Nanobody variants against a DUF2750 domain-containing protein from Spartinivicinus

Target sequence: MQSPLSDDLATIITWPRLKRYCYFFEEAVSTNQVWALFRENWAIEQSNGYHIFPLWPNEAFTTICAVKQWQNFNPIQFNIKTVLGELIPILDNNLWFPSIFQTPFDRGTIINTQLLKDDLLDLM

Starting nanobody: EVQLVESGGGLVQAGGSLRLSCAASGFFIRLFIMDWYRQAPGKQRVVVASISRGGSTDYSNSVKGRFTISRDNAKNTVYLQMNSLKPEDTAVYYCAARNSGWIDDDNYIYWGQGTQVTVSS

In silico complex, binder last:
């Protein structure tokens, strides 16, 4: 097969939010990687009165979302230790809520930081 | 594809027992609170048992002491052991997955299609 990663990417972005949610945590634990977008400041979106901090499971899924207001943002990688020790405190201090694995076609699952911590730890 | 599939329903005499199973695919029940609901003819769907991620259980007053919810995360399956069945337990039983830390409008992610339990007098 010429590009199984491209085919997998195209398939995975069509998955229901719940399936993408579980994929995110499985991949994050398996690869020790969580991704976000950054240019001078973090990519932040407002949704239903909440400030949303998007997270992605790998660079490719992050890059396809660097569009419109985030067109020039760069993917930034965290390991899980950094997510737990540094990112979560930043999210809490700013009242930002992680959004798990949005795509160009569907919003992510918006969660509190305690659940982000619990889900990562449950699959480790 | 994301699914919850209930099984184990059927016809049973009052005083009997049934064990319901709910098999999940496309997601890990390990990350979710799992519930059993029931809907009797002409009535609203109501929760009868819940089990947290950590295994803590809660029951409606109508089933306490007779029903036991359990989970097997390795098999991605939730169970409802129903003992001392009564005719008023007759209903379609549904399993559901939810998460209390989600910050959106949807409190439940998926529902099963249900399994009929009929308790004859």
């Amino acid at each position: 097969m010429q590009s199984p990663l491209s085919d997998d990417l195209a398939t995975i972005i069509t998955w229901p939010r719940l399936k993408r949610y579980c994929y995110f945590f499985e991949e994050a634990v398996s690869t020790n990687q969580v991704w976000a977008l950054f240019r001078e400041n973090w990519a932040i979106e407002q949704s239903n009165g909440y400030h949303i901090f998007p997270l992605w499971p790998n660079e490719a899924f992050t890059t396809i979302c660097a569009v419109k207001q985030w067109q020039n943002f760069n993917p930034i990688q965290f390991n899980i230790k950094t997510v737990l020790g540094e990112l979560i405190p930043i999210l809490d201090n700013n009242l930002w809520f992680p959004s798990i694995f949005q795509t160009p076609f569907d919003r992510g699952t918006i969660i509190n930081t305690q659940l982000l911590k619990d889900d990562l730890l449950d699959l480790m | 594809e994301v699914q919850l599939v209930e099984s184990g329903g059927g016809l049973v005499q009052a005083g009997g027992s049934l064990r319901l199973s709910c098999a999940a695919s496309g997601f890990f029940i390990r990350l979710f609170i799992m519930d059993w609901y029931r809907q009797a003819p002409g009535k609203q769907r109501v929760v009868v048992a819940s089990i947290s991620r950590g295994g803590s259980t809660d029951y409606s007053n109508s089933v306490k002491g007779r029903f036991t919810i359990s989970r097997d995360n390795a098999k991605n399956t939730v169970y409802l052991q129903m003992n001392s069945l009564k005719p008023e337990d007759t209903a379609v039983y549904y399993c559901a997955a939810r998460n209390s830390g989600w910050i959106d409008d949807d409190n439940y992610i998926y529902w099963g299609q249900g399994t009929q339990v009929t308790v004859s007098s």

The site combined a helical surface of the target, including L18, C22, E26, D119, D122 and L123, with a loop running from R107 to N112 and the strand residues Y50 and F97. The binder's CDR1 lay against the helices, its CDR2 residue R53 paired with the two aspartates, and its CDR3 ran along the loop. Numbering is sequential along each chain and follows no antibody scheme.

All structures and outcomes here were computed by prediction, and none was measured at the bench. Each design was made by mutating the incumbent, the best binder up to that point, and was compared with it.

1. Following I103W and D104Q, the binder was predicted to bind the target far more weakly. Binder I103 had rested against target Y50, F97, I110 and I111, with a backbone hydrogen bond to I110, while binder D104 had formed a salt bridge with target R107. The variant could not be placed reliably. Tryptophan may have been too bulky, and glutamine gave up the charge, but the two effects were not separated.

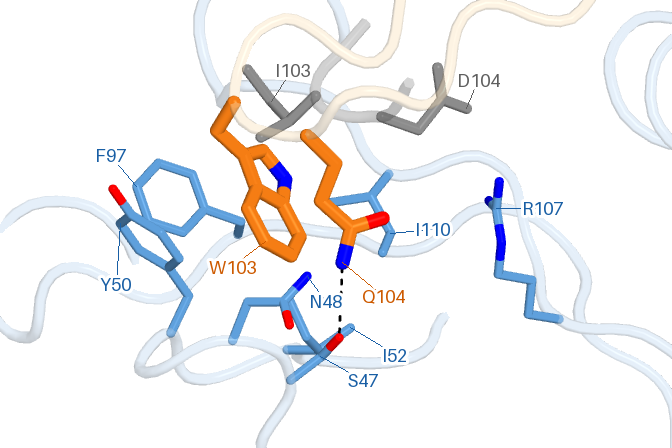
I103W and D104Q near target Y50, F97, R107 and I110, with old side chains in gray, new ones in orange and target residues in blue. Only one of the repeated predictions is pictured each time, with dashes for its possible hydrogen bonds; the description keeps to bonds found in a majority of the models.

2. With W102F and Y108F, the modelled association with the target seemed to hold. Binder F102 kept the tryptophan's contacts with target L18, T109 and I111 and added Y21 and L115, suggesting that a smaller aromatic ring could serve here. Neither residue at binder position 108 touched the target consistently. Among other shifts, binder D104 gained a hydrogen bond to target N48 and binder Y110 left target L18. The starting design remained the incumbent.

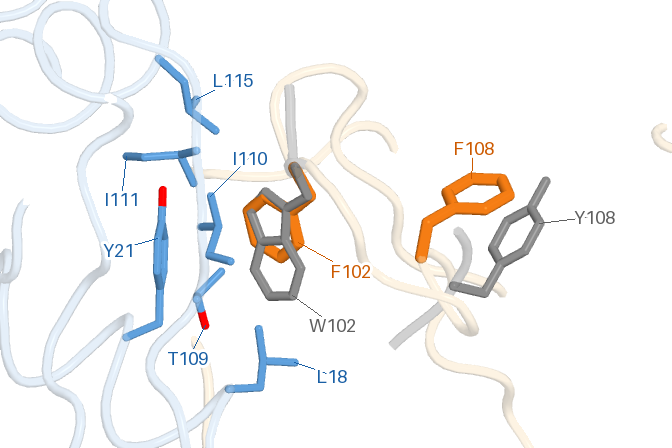
W102F and Y108F, shown with target L18, Y21, T109, I111 and L115.

3. The G101H and I103M variant may well have bound far less tightly than the incumbent, going by the prediction. Binder G101 had made a backbone hydrogen bond with target N112, close to where binder I103 held the same loop. No dependable structure emerged for the variant. A side chain at 101 could have crowded the loop, and flexible methionine may have fitted less well than branched isoleucine.

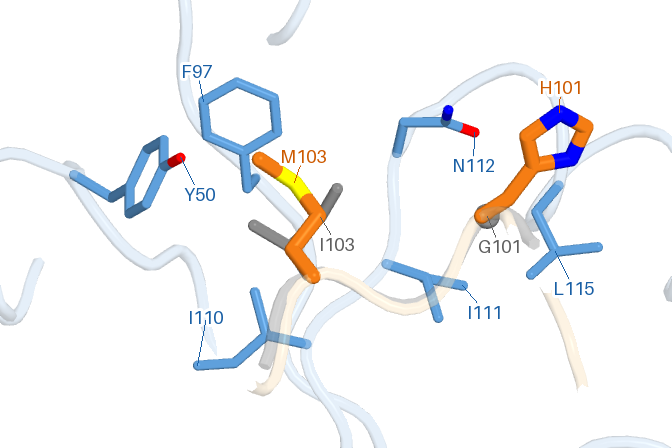
G101H and I103M beside target Y50, F97, I110, I111 and N112.

4. F28P with D106Y was a large predicted loss for binding. Binder F28 had covered target C22, E26 and L123, whereas binder D106 had no lasting contact. The variant's position on the target was uncertain. Proline would remove much of that hydrophobic cover and constrain the CDR1 backbone, making it the likelier cause, though an effect of D106Y could not be excluded.

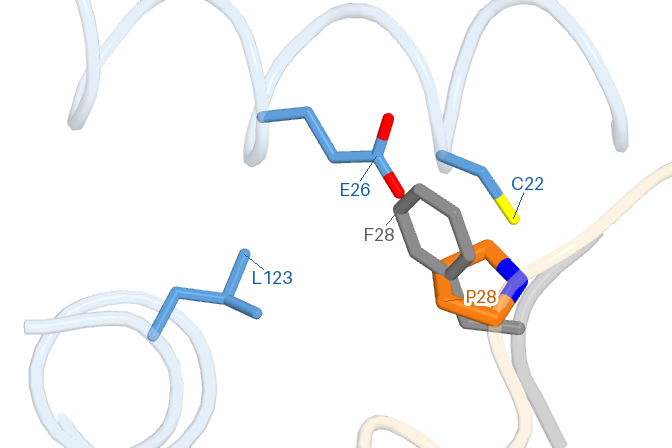
F28P beside target C22, E26 and L123.

5. For the R30K and N99S variant, the computed strength of binding grew. Binder K30 kept the arginine's hydrogen bond to the backbone of target D122 and also settled against that residue. Binder N99 had leaned on target L115, which the smaller serine only grazed. A closer fit at 30 or relief of crowding at 99 could have explained the gain. This design became the incumbent, and both mutations were carried forward.

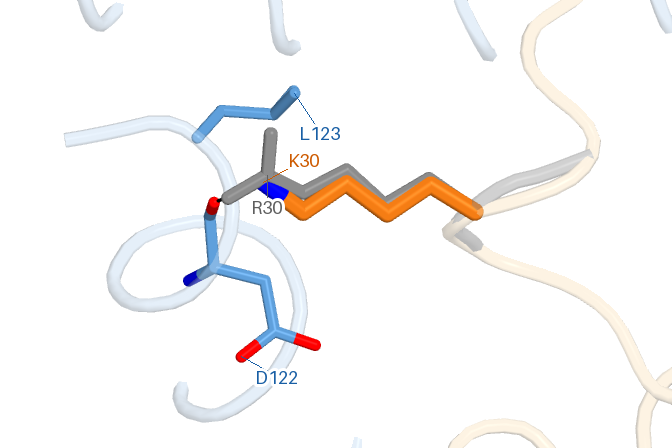
R30K beside target D122 and L123.

6. Following I103T and D104Y, the binder was expected to bind more weakly. Of the isoleucine's partners, binder T103 retained only target I110, and without the backbone hydrogen bond. Binder D104, which in the incumbent hydrogen-bonded to target N48, gave way to a tyrosine lying on target Y50 and I110. Binder W102 moved from target L18 and T109 toward Y50 and F97, and binder G101 lost its bond to target N112. Threonine may have been too polar to anchor CDR3 on this hydrophobic patch.

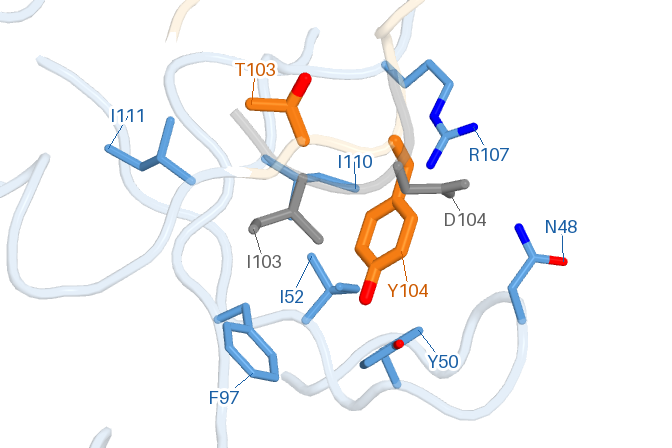
I103T and D104Y among target N48, Y50, F97, R107 and I110.

7. With G26S and F28N, the predicted association seemed to deteriorate. Binder S26 made fuller contact with target K19 than glycine had, but binder N28 scarcely reached target C22, E26 and L123. A short polar amide was probably a poor substitute for the phenyl ring, and any benefit from the serine did not make up the difference.

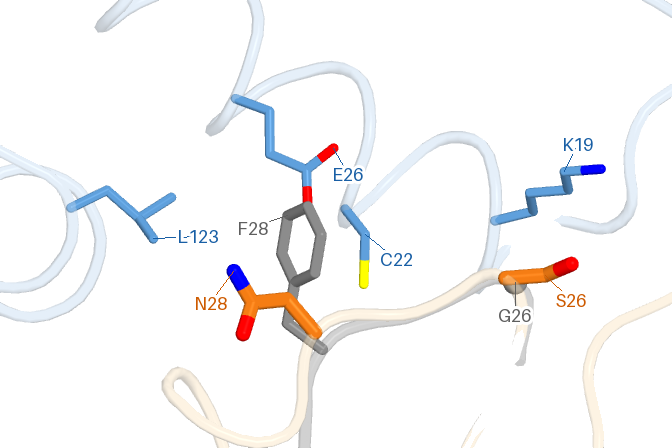
G26S and F28N near target K19, C22, E26 and L123.

8. As modelled, the F27M and G101E variant may well have bound far less tightly than the incumbent. Binder F27 had sat on target L18, and binder G101 had bonded to the backbone of target N112. The new complex was too uncertain for its contacts to be read. As in design 3, replacing glycine may have blocked the close approach of the two backbones, although the share due to F27M was unknown.

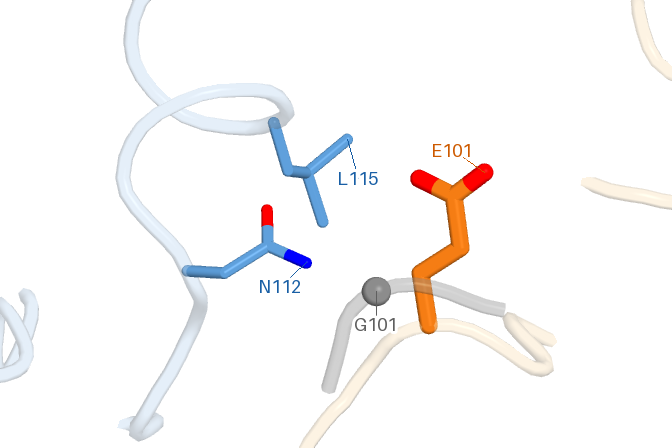
G101E beside target N112 and L115.

9. G26K with R53E was a large loss for computed binding. Binder R53 had formed salt bridges with target D119 and D122, and binder G26 had brushed target K19. There was no trustworthy placement for the variant, but charge repulsion offered a plausible explanation. Glutamate would face two acidic residues, and the new lysine would sit near a lysine of the target.

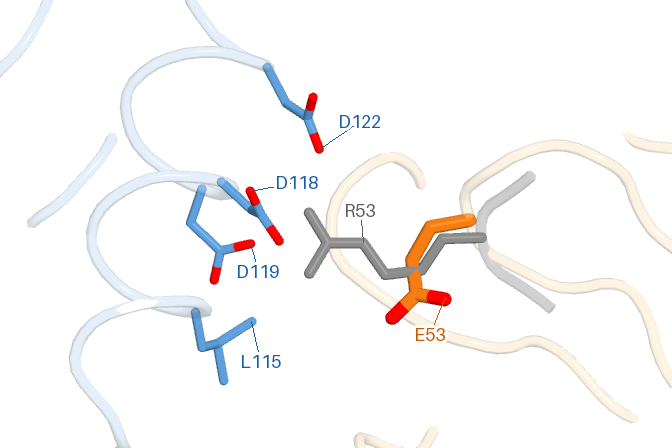
R53E near target L115, D118, D119 and D122.

10. For the W102F and I103F variant, the predicted strength of binding shrank. CDR3 slipped along the target loop: binder F102 took over the backbone bond to target I110 and the contacts with F97 and I111, while binder F103 lay against target N48, Y50, R107 and I110. Binder G101 lost its bond to target N112, and binder R53 its salt bridge to target D122. Since W102F had been tolerated in design 2, the larger ring at 103 was the more likely cause.

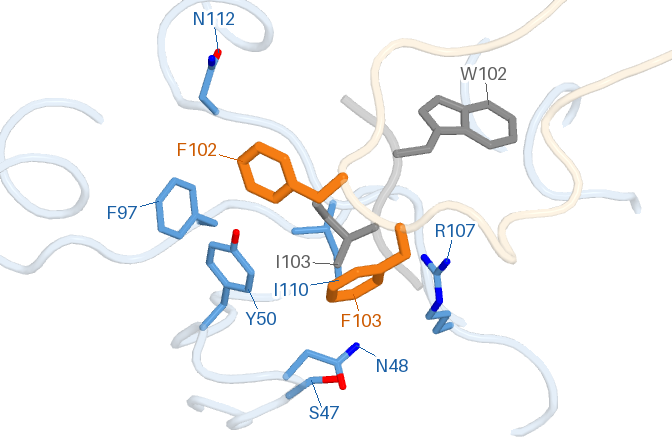
W102F and I103F near target N48, Y50, F97, R107 and I110, with the old binder laid onto the new pose.

11. With F27W and I109L, the computed association seemed to hold. Binder W27 rested on target L18 as phenylalanine had, so the larger ring found no new partner. Binder position 109 had no persistent contact in either the incumbent or the variant. Both mutations preserved hydrophobic character, and neither was carried forward.

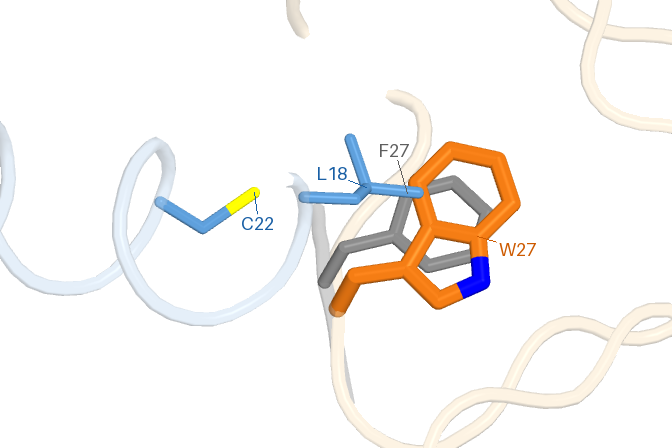
F27W beside target L18 and C22.

12. By prediction, the F28N and S99Y variant may well have bound far less tightly than the incumbent. Binder F28 had lain across target C22, E26 and L123, and binder S99 had just reached target L115. The variant had no well-defined binding mode. F28N had also appeared in the milder decline of design 7, which hinted that a bulky tyrosine at 99 did further harm, although that design also differed at position 26.

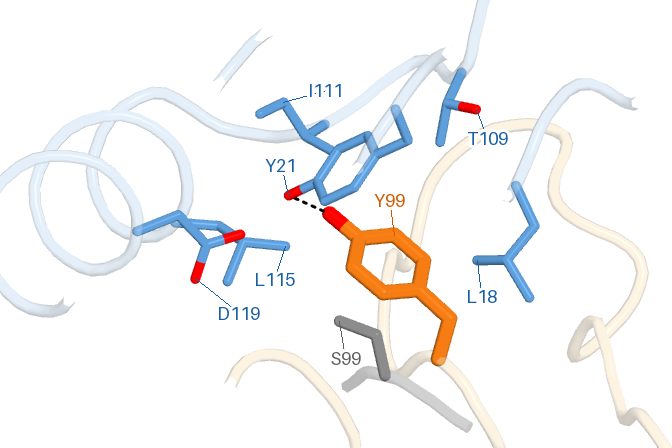
S99Y among target L18, Y21, I111, L115 and D119.

13. F28L with D106P was a predicted gain for binding. Binder L28 kept the contacts with target C22, E26 and L123, so an aromatic ring appeared unnecessary there. Binder P106, like the aspartate, made no stable contact. Nearby, however, binder I103 reached target N112, and binder D104 gained a salt bridge with target R17 and a hydrogen bond to the backbone of target I110. Proline may have steadied a useful CDR3 shape, though neither mutation was tested alone. The design became the incumbent.

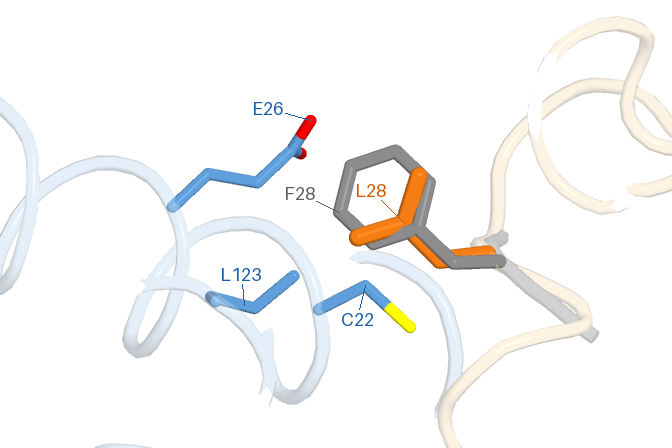
F28L beside target C22, E26 and L123.

14. For the L31Y and Y110F variant, the modelled strength of binding persisted. Binder Y31 kept target D119, gave up L123, reached Y21, C22 and F25, and hydrogen-bonded to E26. Binder F110 loosened from target L18 as binder Y108 moved onto it. Binder K30 traded its bond to target D122 for a salt bridge with target E26, and binder L28 lost target L123. Gains and losses apparently cancelled, and the incumbent stayed.

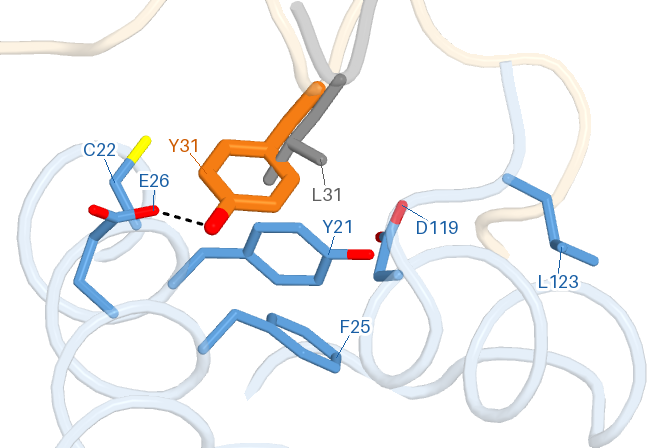
L31Y among target Y21, C22, F25, E26, D119 and L123.

15. Following L28H and F32N, the binder was predicted to bind far more weakly. Binder H28 hydrogen-bonded to target E26 but lost the leucine's contacts with C22 and L123. Binder F32 had covered target L18 and C22, whereas asparagine only skimmed L18. In CDR3, G101 lost its bond to target N112 and W102 left target I111. The new polar bond apparently could not pay for the hydrophobic contact removed from CDR1.

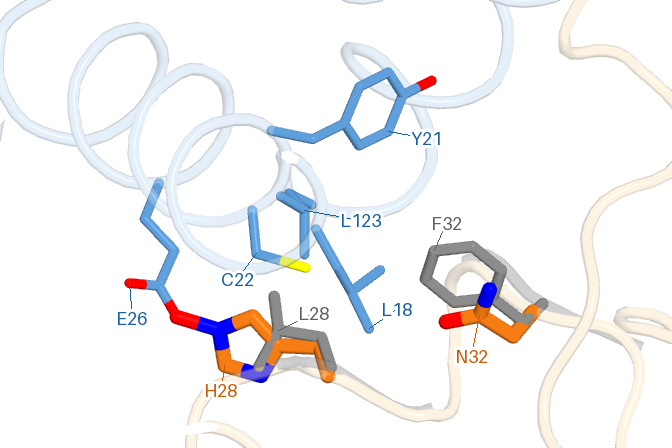
L28H and F32N near target L18, C22, E26 and L123.

16. With S99A and I103V, the predicted association seemed to improve. Binder V103 kept the isoleucine's contacts with target Y50, F97, I110, I111 and N112, including the backbone bond to I110. Binder A99 gave up the serine's marginal contact with target L115. The contacts did not explain the gain, though small nonpolar side chains may have let CDR3 settle more easily. Both mutations passed into the new incumbent.

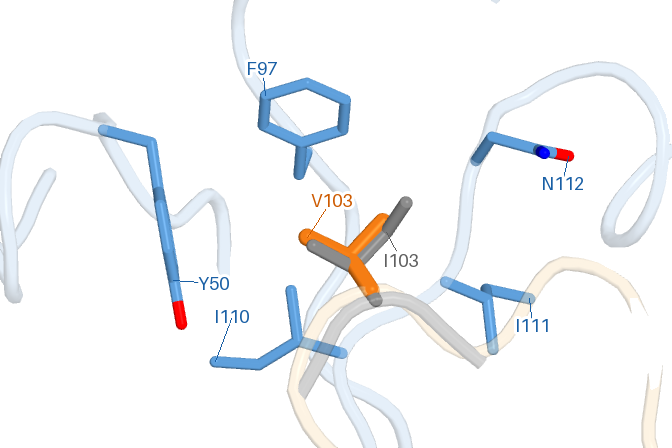
I103V among target Y50, F97, I110, I111 and N112.

17. In the computed comparison, the R53Y and G101D variant may well have bound far less tightly than the incumbent. Tyrosine could not replace the salt bridges from binder R53 to target D119 and D122, and aspartate put a charged side chain where binder G101 had met the backbone of target N112. No credible arrangement of the complex was obtained, and either mutation could have been responsible.

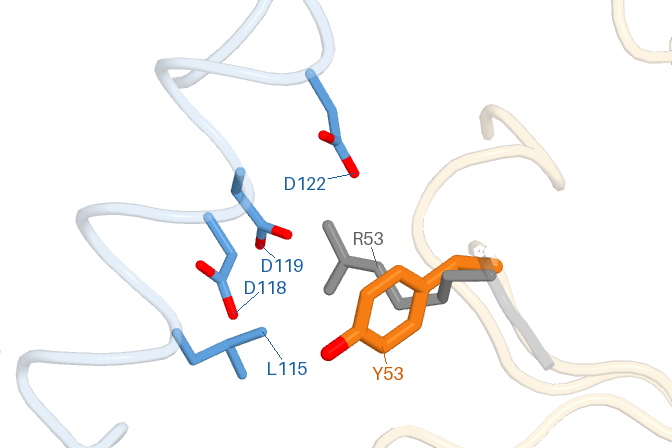
R53Y near target L115, D118, D119 and D122, with the variant laid onto the earlier design's pose.

Design 16 was the best overall, carrying F28L, R30K, N99A, I103V and D106P relative to the start. It was predicted to bind far better than the starting nanobody, and its interface was modelled with confidence.

Final sequence: EVQLVESGGGLVQAGGSLRLSCAASGFLIKLFIMDWYRQAPGKQRVVVASISRGGSTDYSNSVKGRFTISRDNAKNTVYLQMNSLKPEDTAVYYCAARASGWVDDPNYIYWGQGTQVTVSS

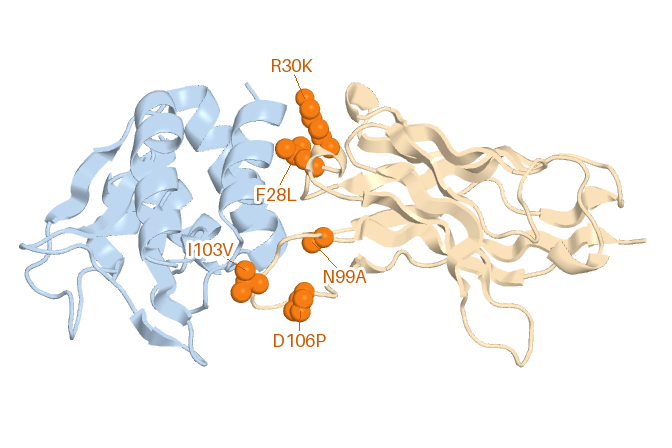
The whole final complex, with the target in pale blue, the binder in pale orange and the side chains that differ from the start as orange spheres.

Along the target loop, the predictions favored a closely fitting CDR3, with backbone hydrogen bonds from binder G101 to target N112 and from binder position 103 to target I110. Position 103 did best with a branched aliphatic side chain, valine or isoleucine, against target Y50, F97 and I111. Binder position 102 accepted tryptophan or phenylalanine, and the better designs had a small residue at 99. In the final model, binder D104 and D105 supplied negative charge opposite target R17 and R107, followed by a proline that made no direct contact.

On the target helices, the predictions favored hydrophobic CDR1 residues: leucine or phenylalanine at 28 over target C22 and L123, aromatic rings at 27 and 32 over target L18, and leucine or tyrosine at 31. They also favored basic residues near the target's acidic patch, with binder R53 bridging target D119 and D122 and binder K30 alongside.

The predictions disfavored designs with a replacement for binder G101, a loss of positive charge at 53, polar residues or proline at 28, asparagine at 32, tyrosine at 99, or an aromatic residue, methionine or threonine at 103. Because mutations always came in pairs, these preferences were inferences, firmest where the same position recurred with different partners.